An aspartate on a loop of the target, an isochorismatase-like domain-containing protein from Bacillota, lay where the heavy and light chains of an antibody Fv met. Every structure and every effect on binding described here came from computation, with no experiment behind it.

Target sequence: MKTILLVVDVQQALVDEGPAHKDEFLLNLNLLISTAHDYGVEVIYVRHDGGEGDVLAMDTEGWQLHSSLVPRVDEKIVDKRYSSAFRKTDLREYLDGKGVKRIILCGMQTEYCIDTTCKVAFEYGYDVIIPSGGTTTYTNPLLSGEKLVVYYERLIWNEPLATVKPMEEVLELLKSKK

Starting Fv: VH: EVQLQQSGPELVQPGASVKISCKTSGYSITSNAVHWVKQSHGKSLEWIGGINQSLNKISYKQSFKDKATLTVDKSSSTAYMELNSLTSEDSAVYYCATGFSAYWGQGTLVTVSA VL: DILLTQSPAILSVSPGERVSFSCRASQSVYRQLHWFQQRINGSPRLLIEYANDSMSGIPSRFSGSGSGTDFTLTINSVESEDIADYYCQQYYTDVYTFGSGTKLEIK

Computed backbone of the complex, before any changes:
């Protein structure tokens, strides 16, 4: 089953604000990315444009992919202005033109762009895998960022929208290209 | 439908410069790197370099670092390669490619003759 | 730069025969290898990405295999439309390289 790794909104300003489990999250992402590179799974990066005056305003330092990410020159960047990585972008046409059937989805924020992208990908008929520990977000007045991640993984995403898998299992899936 | 349309053939004198264009339609010029490839008559493909404007990254093969300059104009959806100080060894067909090499232009013939 | 050695330079086969193209890298490129077809007077056409992932619309008779340093493109039953040059390309590093190519001829 042809699979890609989709890395959503891991941008300098967002990471610098200190999301839940930041260091572990970045280690997990870089492990996913390096494994994908080594075993021949395409990595696609999504970058949110927050508009003028926002911390994610296009062409600012805060808008750039986080410096710990090392994208290759030829890797696709999807610039978006909406929560879904699909809305008003060429992502769907690109994936369908390559015959992609499965998306490994990671990045931030758990309850915003990740959730929206997951639901849209499901509606479009993609198989979605979310590695546990592959998303993060901030604490809000109702829930800690840590609890938000667990809530979405266990109660919102895992079947039928997506399959939430332990990080180790996702890494083995990347290595087998199955 | 994705198409990459390259500028037409060039006949130039040694020492001159040439700028080849690669216009995209049906695809965002900034979504992927644009790669440039040289093919001399009867010879293999040779990678020149790639530019990813979205990542602010440019990479060149070492032998082309002083020969080629890659740019992208987002407003016109066009990538450019400028070749300077041309010699007969630069006579070749030059291709652009994007979409992780899924989409290729038709090629631009550059002939350098005295 | 990573050297890709393609062998042989020319393959001559009869229609319907199975043919294999070899590409050897000077160091491991893992699975970061493309295979291209270039027909006479045509632009390169991407057949296989990541060593063994066929692009949409590529005939099923084409397949890729290998990882690390040794890679193979196979056509299970050659057809006359397969007359072309075939190239491998690595993109493991930021400095890409092509192999020298193998010409497929039909007897």
């Amino acid at each position: 089953m042809k699979t890609i790794l989709l890395v959503v909104d891991v941008q300098q300003a967002l990471v610098d604000e200190g999301p839940a489990h930041k260091d572990e999250f970045l280690l997990n992402l870089n492990l996913l990315i390096s494994t994908a590179h080594d075993y021949g799974v395409e990595v696609i990066y999504v970058r949110h444009d927050g508009g003028e005056g926002d911390v994610l305003a296009m062409d600012t330092e805060g808008w750039q992919l986080h410096s710990s990410l090392v994208p290759r020159v030829d890797e696709k960047i999807v610039d978006k202005r909406y929560s879904s990585a699909f809305r008003k972008t060429d992502l769907r046409e690109y994936l369908d033109g390559k015959g992609v059937k499965r998306i490994i989805l990671c990045g931030m924020q758990t309850e915003y762009c990740i959730d929206t992208t997951c639901k849209v990908a499901f509606e479009y008929g993609y198989d979605v895998i979310i590695p546990s520990g592959g998303t993060t977000t901030y604490t809000n007045p109702l829930l800690s960022g840590e609890k938000l991640v667990v809530y979405y993984e266990r109660l919102i995403w895992n079947e039928p929208l997506a399959t939430v898998k332990p990080m180790e299992e996702v890494l083995e899936l990347l290595k087998s290209k199955k | 439908e994705v198409q990459l349309q390259q500028s037409g053939p060039e006949l130039v004198q040694p020492g001159a410069s040439v700028k080849i264009s690669c216009k995209t339609s049906g695809y965002s010029i900034t979504s992927n790197a644009v790669h440039w490839v040289k093919q001399s008559h009867g010879k293999s493909l040779e990678w020149i370099g790639g530019i990813n404007q979205s990542l602010n990254k440019i990479s060149y093969k070492q032998s082309f670092k002083d020969k080629a300059t890659l740019t992208v104009d987002k407003s016109s959806s066009t990538a450019y390669m400028e070749l300077n100080s041309l010699t007969s060894e630069d006579s070749a067909v030059y291709y652009c490619a994007t979409g992780f090499s899924a989409y290729w232009g038709q090629g631009t013939l550059v002939t350098v003759s005295a | 730069d990573i050297l890709l050695t393609q062998s042989p330079a020319i393959l001559s086969v009869s229609p319907g025969e199975r043919v294999s193209f070899s590409c050897r890298a000077s160091q491991s490129v893992y699975r970061q290898l493309h295979w291209f077809q270039q027909r006479i007077n045509g632009s390169p056409r991407l057949l296989i990405e990541y060593a063994n992932d066929s692009m949409s619309g590529i005939p099923s008779r084409f397949s890729g295999s290998g990882s690390g340093t040794d890679f193979t493109l196979t056509i299970n039953s050659v057809e006359s439309e397969d007359i072309a040059d075939y190239y491998c390309q690595q993109y493991y590093t930021d400095v890409y390289t092509f192999g020298s190519g193998t010409k497929l001829e039909i007897k």

Numbering is sequential along each chain rather than by an antibody scheme. H: and L: mark heavy- and light-chain residues, and target residues have no prefix. The aspartate was D74, in the loop running from P71 to K76. The heavy chain covered this loop and reached I77 and D90, while the light chain extended over H37 to E42 and the lysines K2, K98 and K177. Each trial altered the template, meaning the best design up to that point.

The first trial made L:R31->M in CDR-L1, and predicted affinity rose. The arginine had rested against Y39 and K177, whereas methionine lay against Y39 and G40. Replacing a positive side chain beside a lysine with a neutral, flexible one probably eased repulsion while preserving packing. This design became the template.

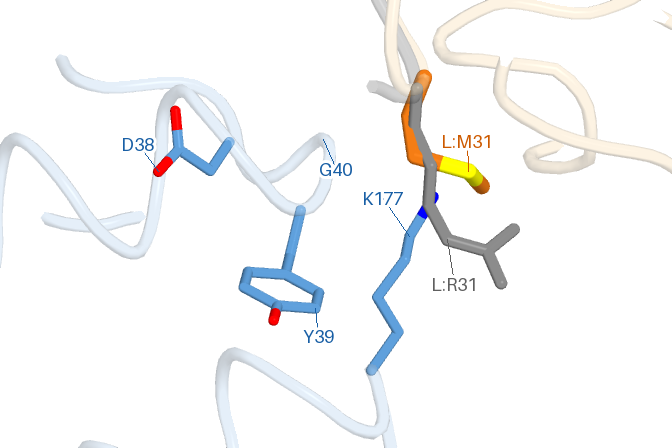
L:R31->M near D38, Y39, G40 and K177, with the old side chain in gray, the new one in orange and target residues in blue. Each close-up shows one of several predicted models, with close polar atoms joined by dashes; the description keeps to bonds found in a majority of the models.

With L:S56->I in CDR-L2, predicted binding was essentially unchanged. Serine had touched K98, and isoleucine reached G99 as well, but neighboring L:M55 lost its contact with K98. The extra hydrocarbon brought no net benefit, and the template stood.

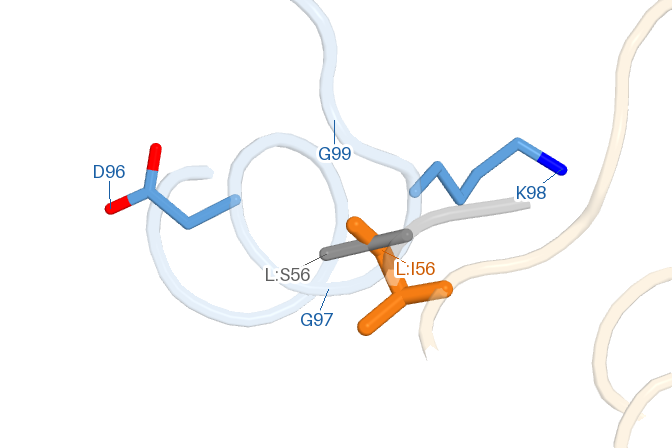
L:S56->I beside target residues D96 to G99.

The pair L:Y30->G + L:Y96->H came out ahead in the prediction. Glycine in CDR-L1 gave up most of the tyrosine's contact with D38, while histidine in CDR-L3 settled against D74, which the template's tyrosine had only grazed. A compact polar ring may suit that carboxylate. Heavy-chain hydrogen bonds also shifted, with H:N32 trading the D74 backbone for K76. Neither substitution could be credited alone, and both were carried forward.

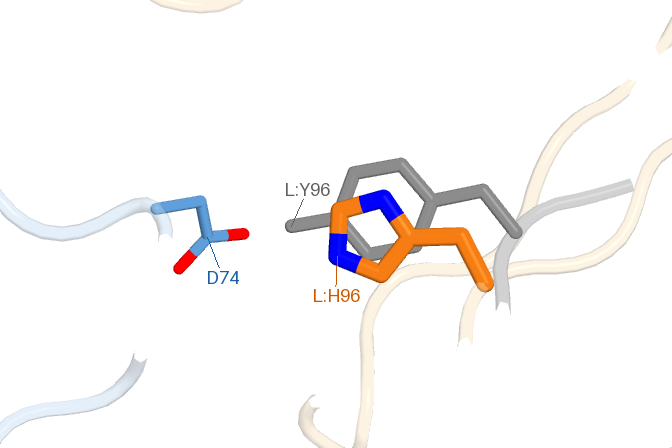
L:Y96->H, one substitution of the pair, next to D74.

H:S59->G in CDR-H2 left predicted affinity level. The serine had only brushed V73 and glycine made no lasting contact, so there was apparently little to lose. Serine stayed.

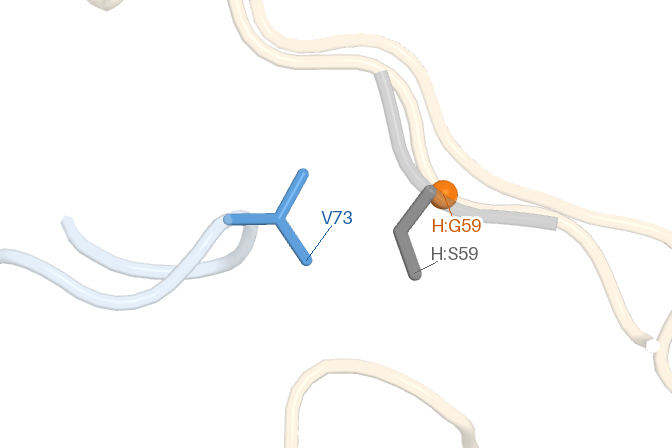
H:S59->G near V73.

L:Y92->H in CDR-L3 ranked about the same as the template and was not kept. Both rings sat at the fringe of R72. Hydrogen bonds appeared elsewhere, including one from H:S54 to D79, without moving the result.

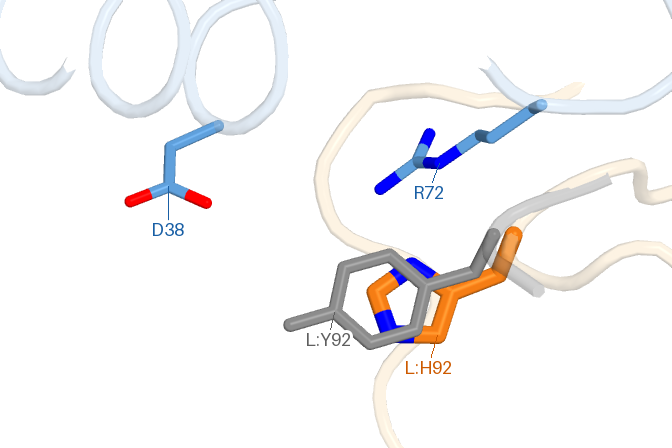
L:Y92->H with D38 and R72.

H:F100->Y in CDR-H3 was expected to be a weaker binder. Phenylalanine had leaned on D74; tyrosine also reached E42 and E75, but L:H96 lost its contact with D74. The added hydroxyl may have been costly to bury among acidic side chains, as it found no hydrogen-bond partner on the target. Phenylalanine was retained, despite touching less of the surface.

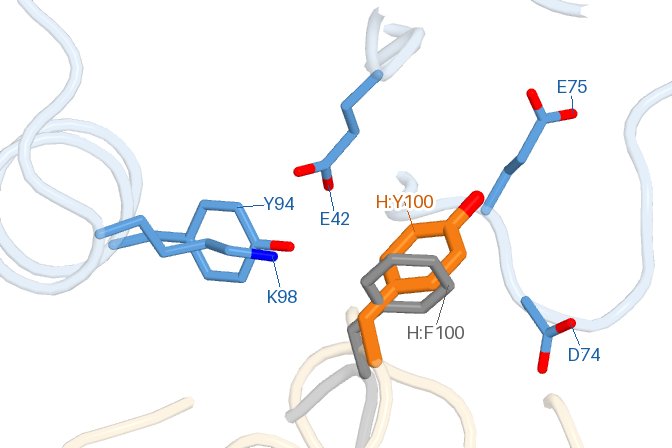
H:F100->Y among E42, D74, E75, Y94 and K98.

Predicted affinity fell sharply with H:S31->P + H:N32->V in CDR-H1. Serine had hydrogen-bonded to D90 and asparagine to K76. Proline made no stable contact, and valine merely rested against K76. Neither new side chain can form hydrogen bonds, and proline also restricts the backbone. This trial could not divide the blame between them, and the pair was discarded.

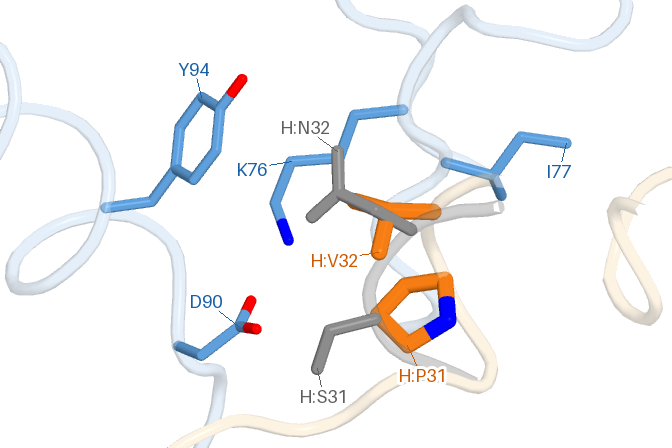
H:S31->P + H:N32->V facing K76, I77, D90 and Y94.

L:Y50->F + L:H96->Y made no appreciable difference to the prediction. Phenylalanine in CDR-L2 kept the contacts with G40 and E42 and the backbone hydrogen bond to K177, none of which evidently needed a hydroxyl. The restored tyrosine lay against D74 as histidine had. This cast doubt on histidine as the source of the earlier gain, although the two substitutions here could have offset each other. The template was unchanged.

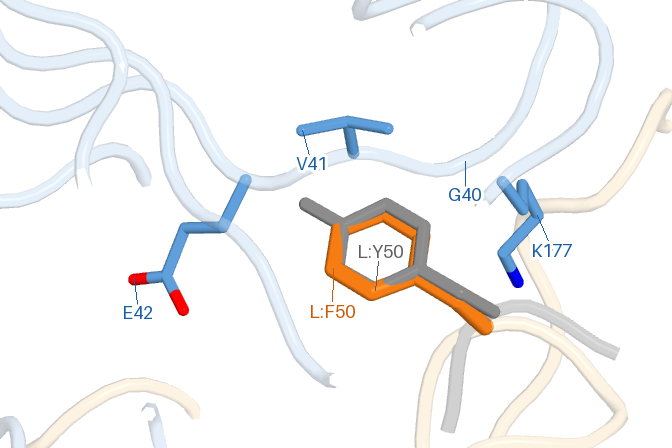
L:Y50->F, one substitution of the pair, over G40, V41, E42 and K177.

Predicted binding was stronger with L:Y92->E. Like tyrosine and histidine before it, glutamate only skimmed R72, so the contacts did not explain the gain. Longer-range attraction to the arginine is plausible and would fit the lack of effect from histidine, but no salt bridge was seen. Glutamate joined the template.

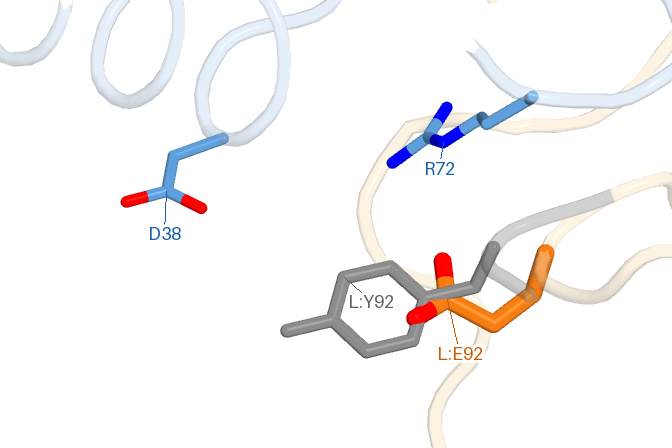
L:Y92->E with D38 and R72.

L:S56->D came out neither ahead nor behind in the prediction. Aspartate touched G99 in place of K98 and formed no salt bridge with the lysine. Since hydrophobic and acidic replacements both had little effect, this position seemed tolerant, and serine remained.

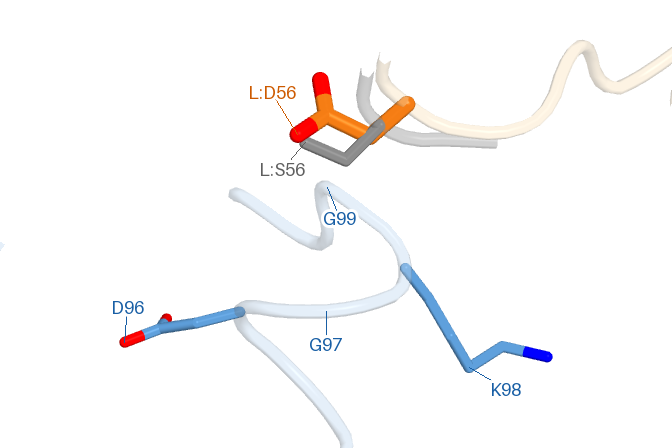
L:S56->D beside target residues D96 to G99.

H:N32->V, now on its own, ranked far worse. Asparagine had both hydrogen-bonded to K76 and lain against it, while valine had no persistent target contact. The hydrogen bond from H:Y27 to K76 vanished too. Valine was thus enough for a large predicted loss without the proline, probably because a branched nonpolar group cannot stand in for an amide beside a charged amine. Asparagine stayed.

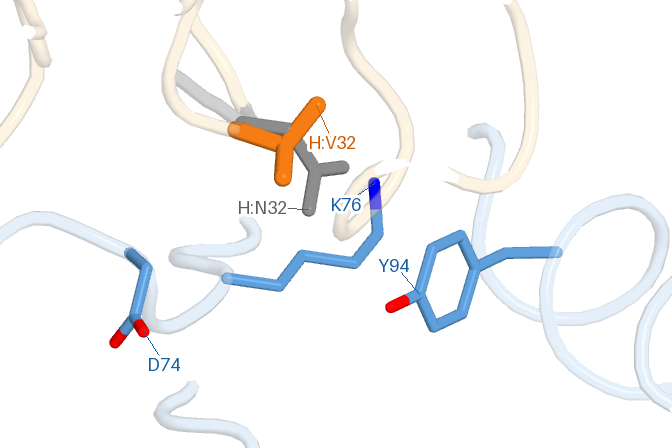
H:N32->V with D74, K76 and Y94.

H:Y27->G in CDR-H1 left predicted affinity about where it was. Tyrosine had hydrogen-bonded to K76 and covered D90 and Y94, whereas glycine kept only a faint contact with D90. The contacts did not explain this tolerance, which showed that an apparently well-placed residue can be dispensable. The template kept its tyrosine.

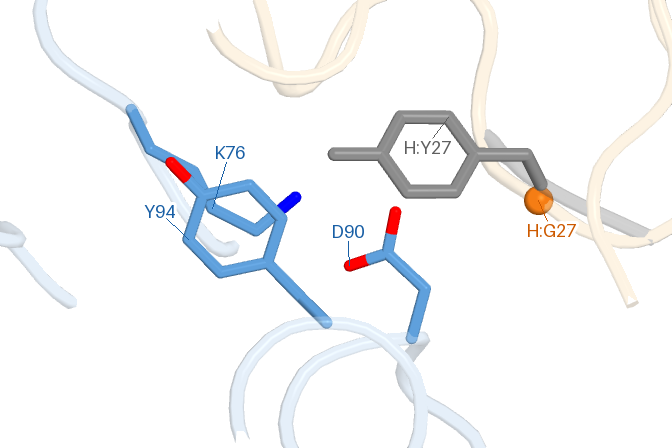
H:Y27->G near K76, D90 and Y94.

H:S54->G in CDR-H2 was expected to be a stronger binder. Glycine preserved the backbone hydrogen bond to R47 but gave up the serine's contact with I77. Elsewhere, H:N32 gained a hydrogen bond to D90, and H:Y27 touched E93 while losing its bond to K76. Glycine's backbone freedom may have let the heavy chain settle more favorably. It was carried forward.

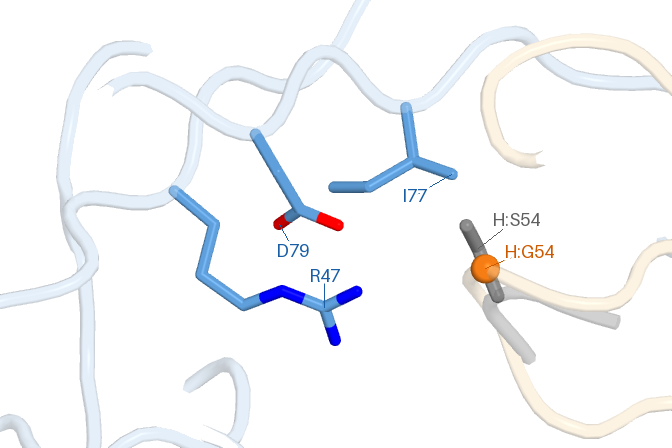
H:S54->G with R47, I77 and D79.

H:I58->T in CDR-H2 had no notable effect on predicted binding. Neither residue made sustained contact with the target, and isoleucine was kept.

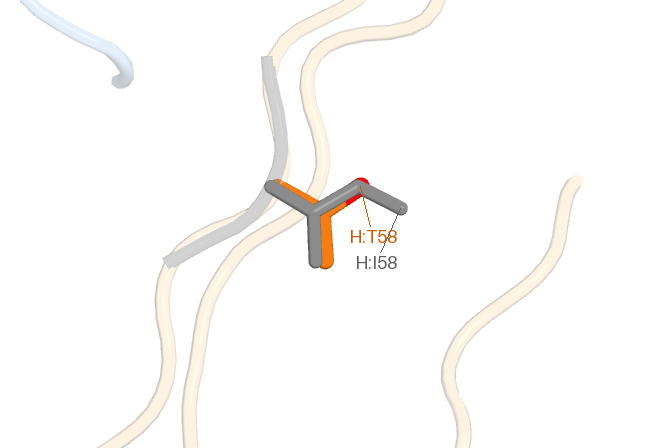
H:I58->T, with no target residue close enough to be drawn.

The best design overall combined H:S54->G with L:Y30->G + L:R31->M + L:Y92->E + L:Y96->H. It ranked far better than the starting Fv, and its interface was predicted with confidence.

Final Fv: VH: EVQLQQSGPELVQPGASVKISCKTSGYSITSNAVHWVKQSHGKSLEWIGGINQGLNKISYKQSFKDKATLTVDKSSSTAYMELNSLTSEDSAVYYCATGFSAYWGQGTLVTVSA VL: DILLTQSPAILSVSPGERVSFSCRASQSVGMQLHWFQQRINGSPRLLIEYANDSMSGIPSRFSGSGSGTDFTLTINSVESEDIADYYCQQYETDVHTFGSGTKLEIK

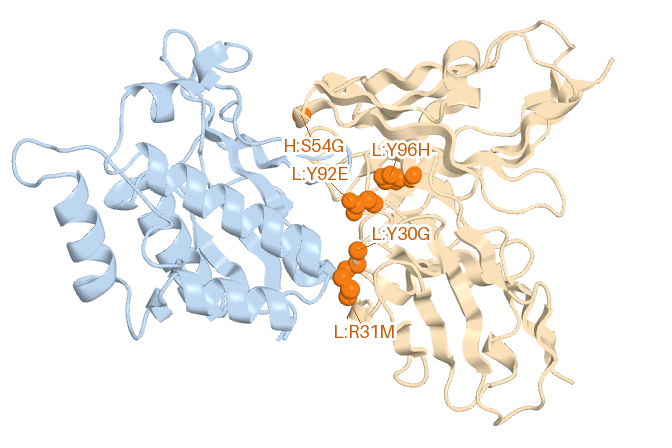
The final complex, with the target in pale blue, the binder in pale orange and side chains that differ from the start as orange spheres.

Against this target, the predictions favored polar partners for K76 and D90, supplied by H:S31 and H:N32, with the asparagine the most clearly required. At D74 they favored phenylalanine at H:100, alongside a ring at L:96, where histidine ended up hydrogen-bonded to the aspartate. They also favored neutral methionine at L:31 near Y39 and K177, glutamate at L:92 near R72, and glycine at H:54, whose backbone bound R47. An aromatic ring at L:50 covered G40 and E42, apparently with or without a hydroxyl.

Other modelled contacts were never tested by substitution: H:N52, H:L55 and H:K57 along the P71 to I77 stretch, the salt bridges from L:E49 to K2 and K98, and the hydrogen bond from L:N52 to K177. The substitutions tried at H:27, H:58, H:59 and L:56 mattered little. Above all, the predictions argued against valine at H:32, and also against an added hydroxyl at H:100 or arginine at L:31.